# Shaping a minibinder against an Ackermannviridae coil-containing protein

The target was a coil-containing protein, or possibly one domain of it, from an unclassified bacteriophage of the family Ackermannviridae. The site was a mostly helical surface with an adjoining loop, where hydrophobic side chains lay among charged ones.

Target sequence: MTVYTDPFAKMVAAKASQLKLNEAEKAEATKRALADIRKENKREAALEMQTTLNSECDEVVLFLKSSPSVILKDRADTDFHIYLCCDKIGRRVRMFCRSTTLFDTEMMNVILKDVIGDDYKTENKGSGQFQISSVEWDYVPELINKLCAEAREWL

Starting binder, 92 residues: SDDLTEEERRILALAREFYEKYSERFLAAGSDDEARRVVEAAVDEALAQGASLLETWRGIVRVIGALSGHFSSDTREFIIRTLYDVVKARRR

Modelled complex:
């Protein structure tokens, strides 16, 4: 029994396969372009926040892996760190507060609750790290200074 | 034993001693005021023995942790918050 393949059907299938490949290539190029735009926007936001922190933060401001970070002046031995993930859309910042050796989880929970109360959600991310969600851009330097001041009270 | 720093040994020794001294008082406290008085007594004794603020916190948190099966979540949270407030106040 010989399988008959309609020449027209083969041509249609080949064209459809080519169009599908073009759509996939276009979708991937679009995805990559959007990722590049997001990366550049995050970098610009991070640099803007870095400039603000350099003038308004009482502690040592670092720029690590394209992100602003803060450590306690003269007490880097404490391992107390604040890292920022800046999202310029909506002008909101996610903050990460970390201590790996100085403070245990219970103390970090109480410090965060004491400083921010119910104003922001916090989440234990593990490994001594807590996330503080959706901090207003203009409040970030003040919140950092408050967190660092409270941490210093235990030194 | 040999893997512990001197600080860790002090904290564990404090926790063992205070578990023996204070566990019954923590479990018998029937009100927030009674629990606070137990916390204050434990903190004041730890500081009088020369423990640092952080050593006091860590030692007493271990005692509370060992007793945690006897507390509701709300009671445990209250005691931990009270411990923080008392230790912080004694700093002054």

The binder faced the site with its third and fourth helices. Each trial mutated the parent, meaning the best binder so far, and was compared with it. All structures and outcomes here came from computer prediction, without experimental testing.

## The central helical face

Trial 1 combined Arg58Leu and Tyr84Lys. Arg58 had hydrogen-bonded to the backbone of target Thr101 and Leu102. Tyr84 had lain against target Val110, Ile111, Asp114 and Trp154 and hydrogen-bonded to Glu150. Predicted affinity decreased sharply, and the binder could no longer be placed reliably. Leucine's side chain cannot hydrogen-bond, and lysine lacks tyrosine's broad ring, so either loss could have been responsible.

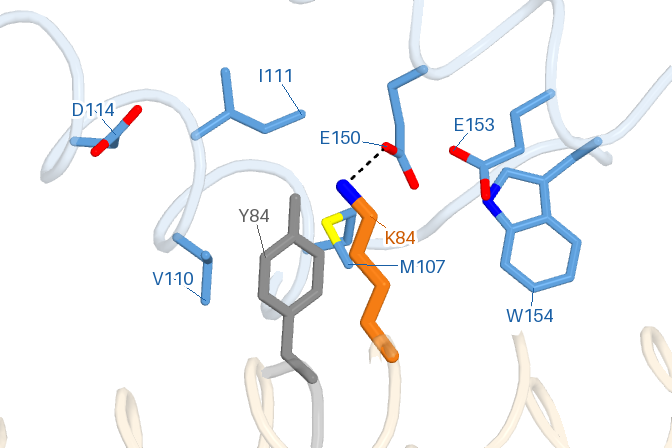
Tyr84Lys near target Val110, Ile111, Asp114, Glu150 and Trp154, with the old side chain in gray, the new one in orange and target residues in blue. The close-ups each come from a single predicted structure, whose polar contacts are dashed; the description keeps to bonds found in a majority of the models.

Trial 2 introduced Val61Leu, Glu77Ile and Arg81Met. Val61 had touched target Glu106, Glu77 had formed a salt bridge with target Lys113, and Arg81 had rested on target Val110 while pairing with Asp114. The set was predicted to be severely damaging. No dependable binding geometry emerged, perhaps because two charge pairs vanished at once or because leucine crowded position 61.

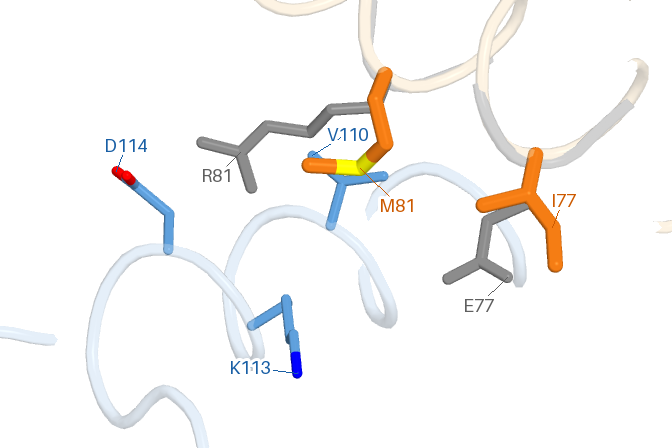
Arg81Met and Glu77Ile beside target Val110, Lys113 and Asp114.

Trial 3 tested Glu77Ile alone, replacing the partner of target Lys113. It was predicted to be tolerated, and the parent was retained. Isoleucine only grazed Lys113, while binder Lys88 gained a salt bridge to target Glu153 and binder Arg81 slipped off target Val110. The Lys113 pairing thus seemed dispensable, pointing suspicion for trial 2 toward the other mutations or their combination.

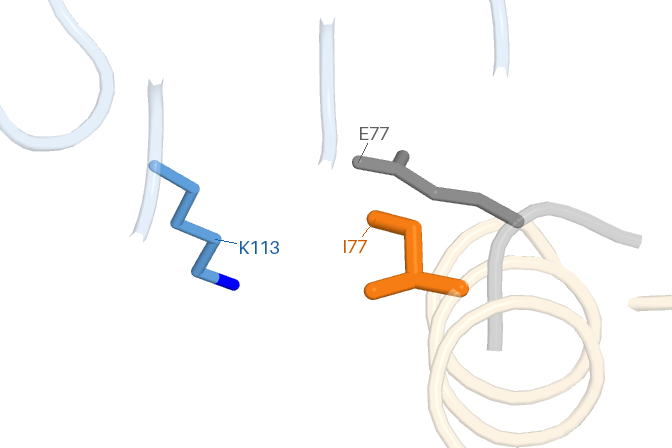
Glu77Ile next to target Lys113.

Trial 4 paired Arg37Ala, in the second helix, with Gly65Leu, in the third. Neither original residue had a steady target contact. The pair was predicted to strengthen binding and was carried forward. Leu65 now leaned on target Glu106, which lost its salt bridge to binder Arg76, and Ala37 stayed out of contact. Leucine probably added buried surface and steadied the helix, which glycine does poorly, although alanine may also have contributed.

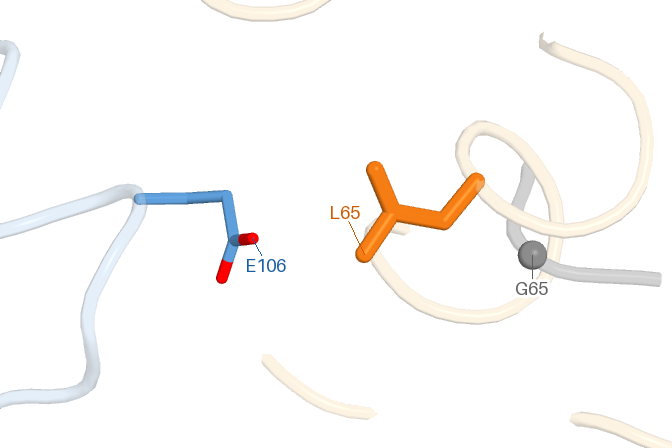
Gly65Leu next to target Glu106.

## The target's tryptophan and loop

Trial 5 made the mutation Leu53Asn, at a residue that sat against target Trp154 in the new parent. Computed affinity fell steeply. The binder had no well-defined placement, plausibly because a short polar amide is a poor cover for a large aromatic ring.

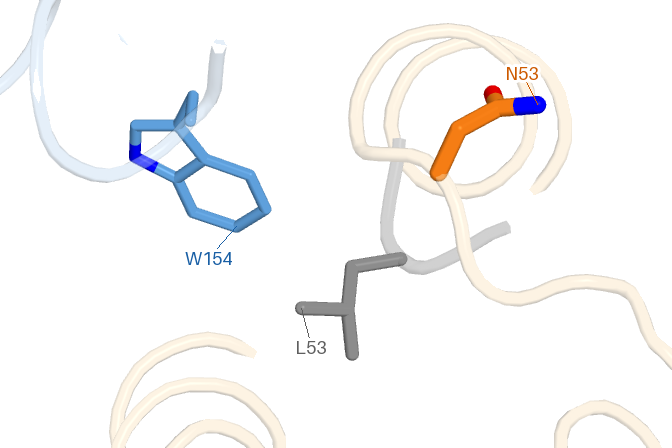
Leu53Asn, overlaid on the parent's pose, near target Trp154.

Trial 6 joined Arg81Ile with Val87Thr. Arg81 had engaged target Val110 and Asp114, and Val87 had touched target Trp154. Together they were predicted to weaken binding. Thr87 still met Trp154, but Ile81 held no lasting contact. Binder Leu54 gained contacts with target Phe103 and Met107, and binder Tyr84 a hydrogen bond to target Asp114, evidently without making up the difference. Either the lost salt bridge or the added polarity beside Trp154 could have been costly.

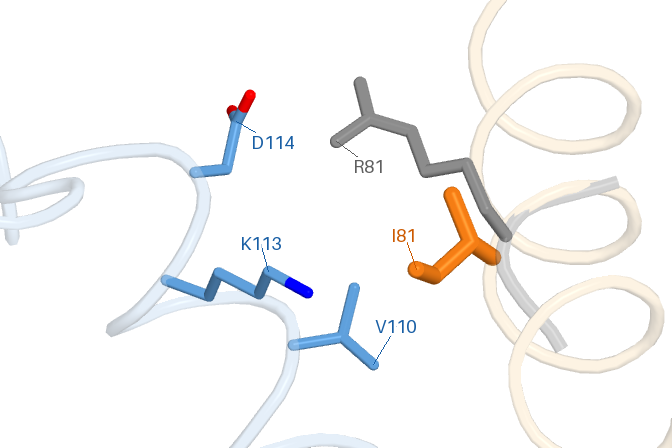
Arg81Ile with target Val110, Lys113 and Asp114.

In trial 7, Arg58Lys replaced a side chain that was hydrogen-bonded to the backbone of target Leu102. Predicted affinity increased, and this variant became the parent. Lys58 bonded to the backbone of target Thr101 instead. Both side chains are long, positive donors suited to backbone carbonyls. The slimmer lysine may have fitted the loop better, but the exchange of one bond for another did not itself explain the gain.

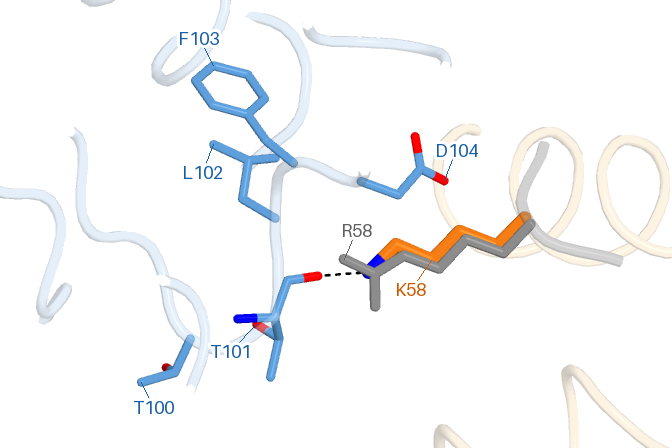
Arg58Lys beside the target loop from Thr100 to Asp104.

Trial 8 brought together Leu53Met, Leu54Ile and Lys88His. All three original residues had touched target Trp154. Leu54 also reached target Leu102, while Lys88 paired with target Glu150 and Glu153, close to the similarly charged Lys146. The combination was predicted to be damaging. Met53 and Ile54 stayed on Trp154, but Ile54 lost Leu102. His88 hydrogen-bonded to Glu150 and touched Glu153, forming neither salt bridge. Binder Arg91 gained a salt bridge to Glu153, while binder Tyr84 and position 88 both left Trp154. A shorter, mostly neutral histidine probably suited this acidic patch less well, though its effect was not isolated.

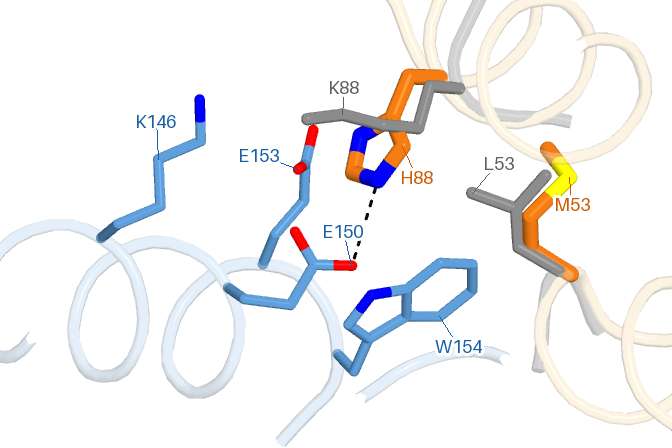
Lys88His and Leu53Met near target Lys146, Glu150, Glu153 and Trp154.

Trial 9 combined Leu54Met and Leu65Arg. Leu54 had contacted target Leu102 and Trp154, and Leu65 target Glu106. Modelled affinity decreased. Met54 kept its partners and added target Met107, and Arg65 formed a salt bridge with Glu106, but binder Lys58 lost its hydrogen bond to target Thr101. The new contacts may have come at the expense of the hold on the loop.

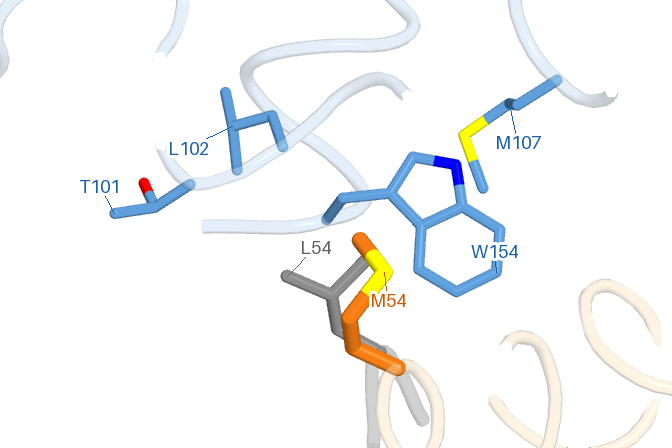
Leu54Met among target Thr101, Leu102, Met107 and Trp154.

## The charged borders

Trial 10 applied Arg81Val alone, at the residue spanning target Val110 and Asp114. This was predicted to weaken binding greatly. Valine scarcely reached Val110 and could not pair with Asp114. Every variant that removed Arg81 had fared worse, suggesting that this position needed both reach and positive charge.

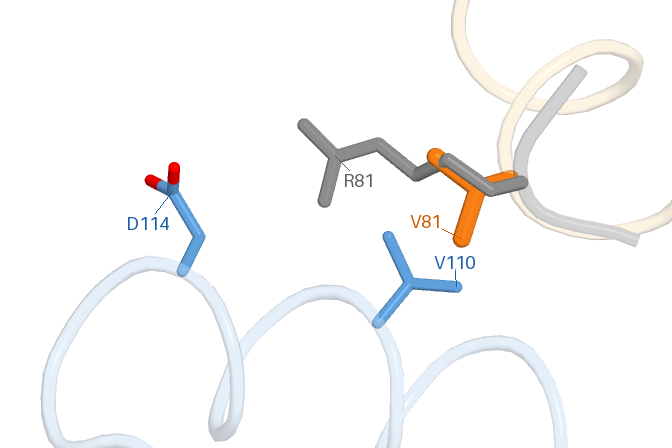
Arg81Val facing target Val110 and Asp114.

Trial 11 introduced Arg91Trp in the binder's tail, where arginine had lain against target Glu153 and hydrogen-bonded to its backbone. A large decrease in affinity was predicted. The complex had no trustworthy arrangement, possibly because the rigid, bulky ring could not be accommodated at this edge.

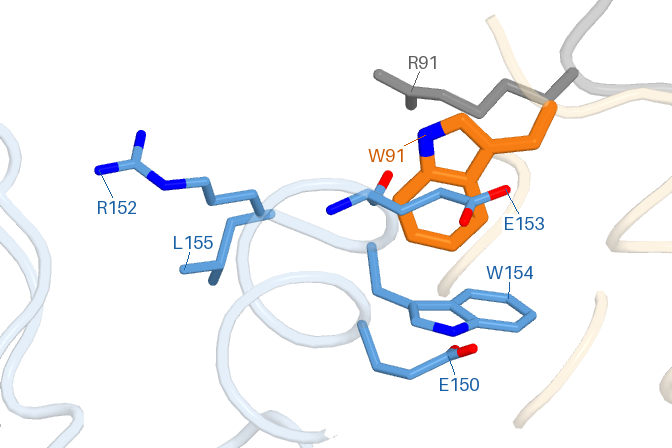
Arg91Trp, overlaid on the parent's pose, near target Glu150, Arg152, Glu153 and Trp154.

Trial 12 paired Val87Ile, at a contact with target Trp154, and Arg91His, at the contact with target Glu153. Predicted affinity was essentially unchanged, so the parent stayed. Ile87 remained on Trp154, and His91 touched Glu153 without the backbone hydrogen bond. That bond appeared optional, making tryptophan's bulk the likelier problem in trial 11.

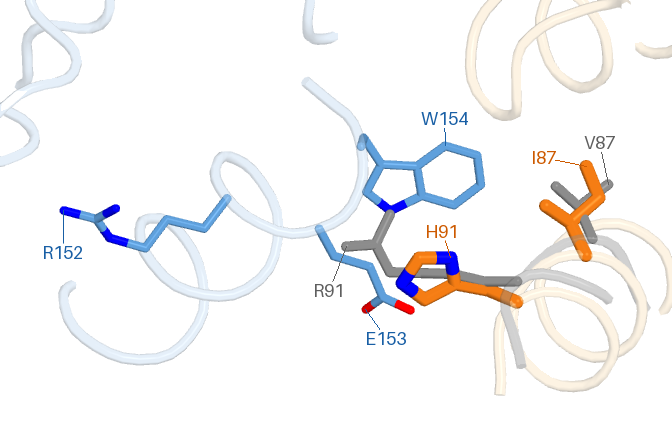
Arg91His and Val87Ile beside target Arg152, Glu153 and Trp154.

In trial 13, Lys58Thr changed the residue bonded to the backbone of target Thr101. The mutation was predicted to be damaging. Threonine lost that bond and merely brushed target Asp104. Although it can donate a hydrogen bond, it was probably too short to span the gap that lysine and arginine crossed.

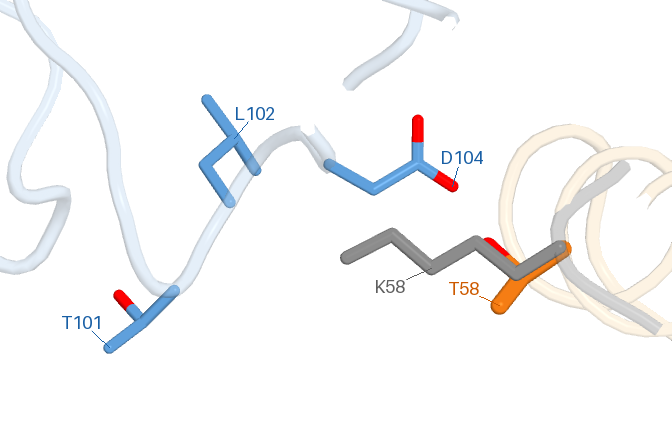
Lys58Thr near target Thr101, Leu102 and Asp104.

## The interface rim and the supporting helices

Trial 14 combined Glu17Asp, Leu47Phe and Leu53Met. Glu17 and Leu47, in the first and second helices, had no steady target contact, whereas Leu53 touched target Trp154. The set was predicted to be advantageous and became the new parent. Met53 kept its contact, Asp17 and Phe47 made none, and binder Lys88 settled against target Glu153. Flexible methionine may have followed the ring's shape better, or Phe47 may have firmed up the binder's fold. No mutation could be credited alone, and Leu53Met had also belonged to the unfavorable set in trial 8.

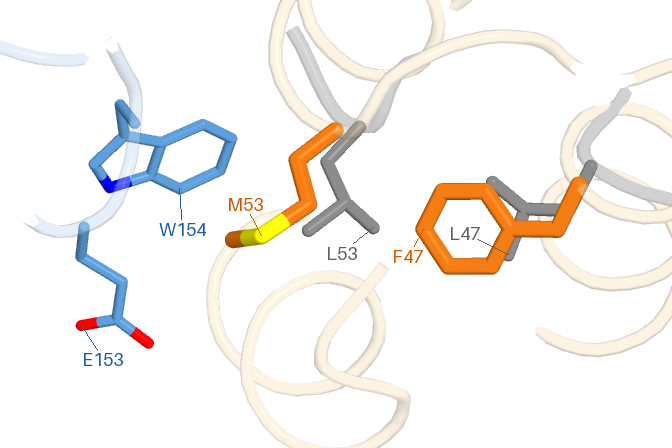
Leu53Met and Leu47Phe, with target Glu153 and Trp154.

Trial 15 introduced Ser68Lys, His70Arg and Arg76Tyr, none of whose original residues consistently touched the target in this parent. They were predicted to be tolerated without a clear gain and were not kept. Tyr76 hydrogen-bonded to target Glu106, while Lys68 and Arg70 remained unengaged. An exposed hydrogen bond often adds little, since it replaces bonds to water.

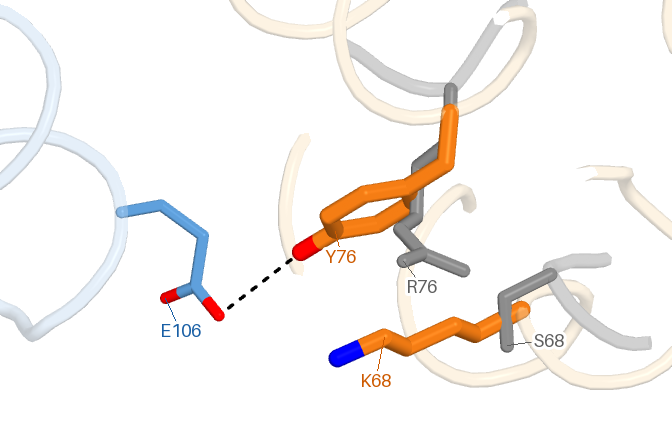
Arg76Tyr and Ser68Lys, with target Glu106.

Trial 16 made Glu45Asp at a second-helix position with no steady target contact. Predicted affinity stayed about level, and the parent was kept. Aspartate made no contact either, so preserving the charge away from the site probably changed little.

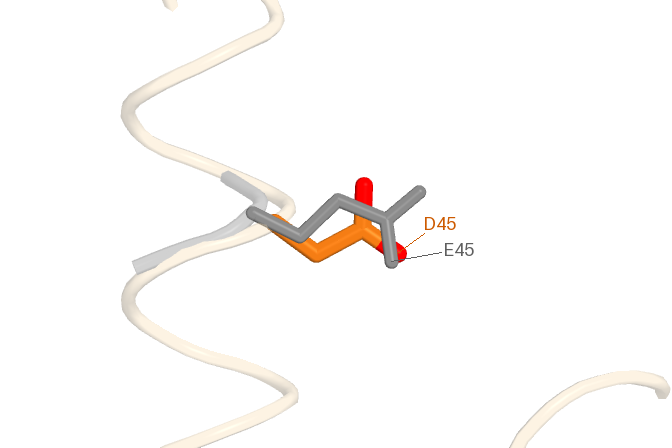
Glu45Asp, with no target residue close enough to be drawn.

## The binding surface as a whole

The best design came from trial 14 and carried Glu17Asp, Arg37Ala, Leu47Phe, Leu53Met, Arg58Lys and Gly65Leu. Its interface was modelled with confidence, and its predicted binding was far stronger than that of the starting binder.

Final binder: SDDLTEEERRILALARDFYEKYSERFLAAGSDDEARAVVEAAVDEAFAQGASMLETWKGIVRVILALSGHFSSDTREFIIRTLYDVVKARRR

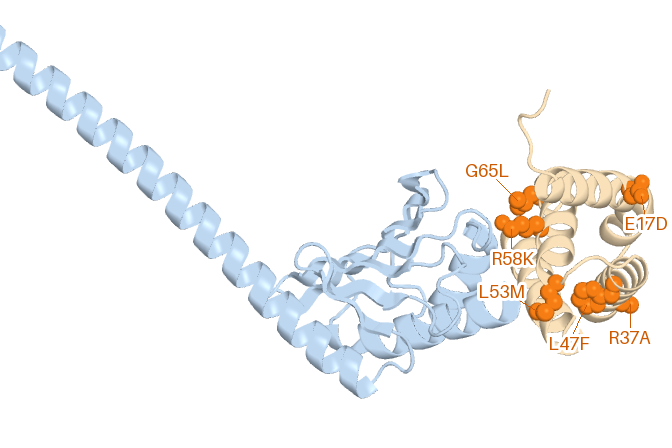
The final complex, with the target in pale blue, the binder in pale orange and side chains that differ from the start as orange spheres.

The predictions favored hydrophobic cover for target Trp154, with methionine or leucine at binder position 53 and valine or isoleucine at 87. Binder Trp57 and Tyr84 spanned the center, each touching target Met107 and Trp154 and hydrogen-bonding to target Asp104 and Glu150, respectively, although neither was varied alone. Binder Leu54 covered target Leu102, and binder Val61, Leu65 and Ile80 lay against target Glu106.

Around this core, the predictions favored long, positive binder side chains: lysine at 58 for the target's loop backbone, arginine at 81 for target Val110 and Asp114, and probably lysine at 88 for target Glu150 and Glu153. The salt bridge from binder Glu77 to target Lys113 mattered less. They argued against a small polar residue at binder position 53, short side chains at 58 or 81, and tryptophan at 91.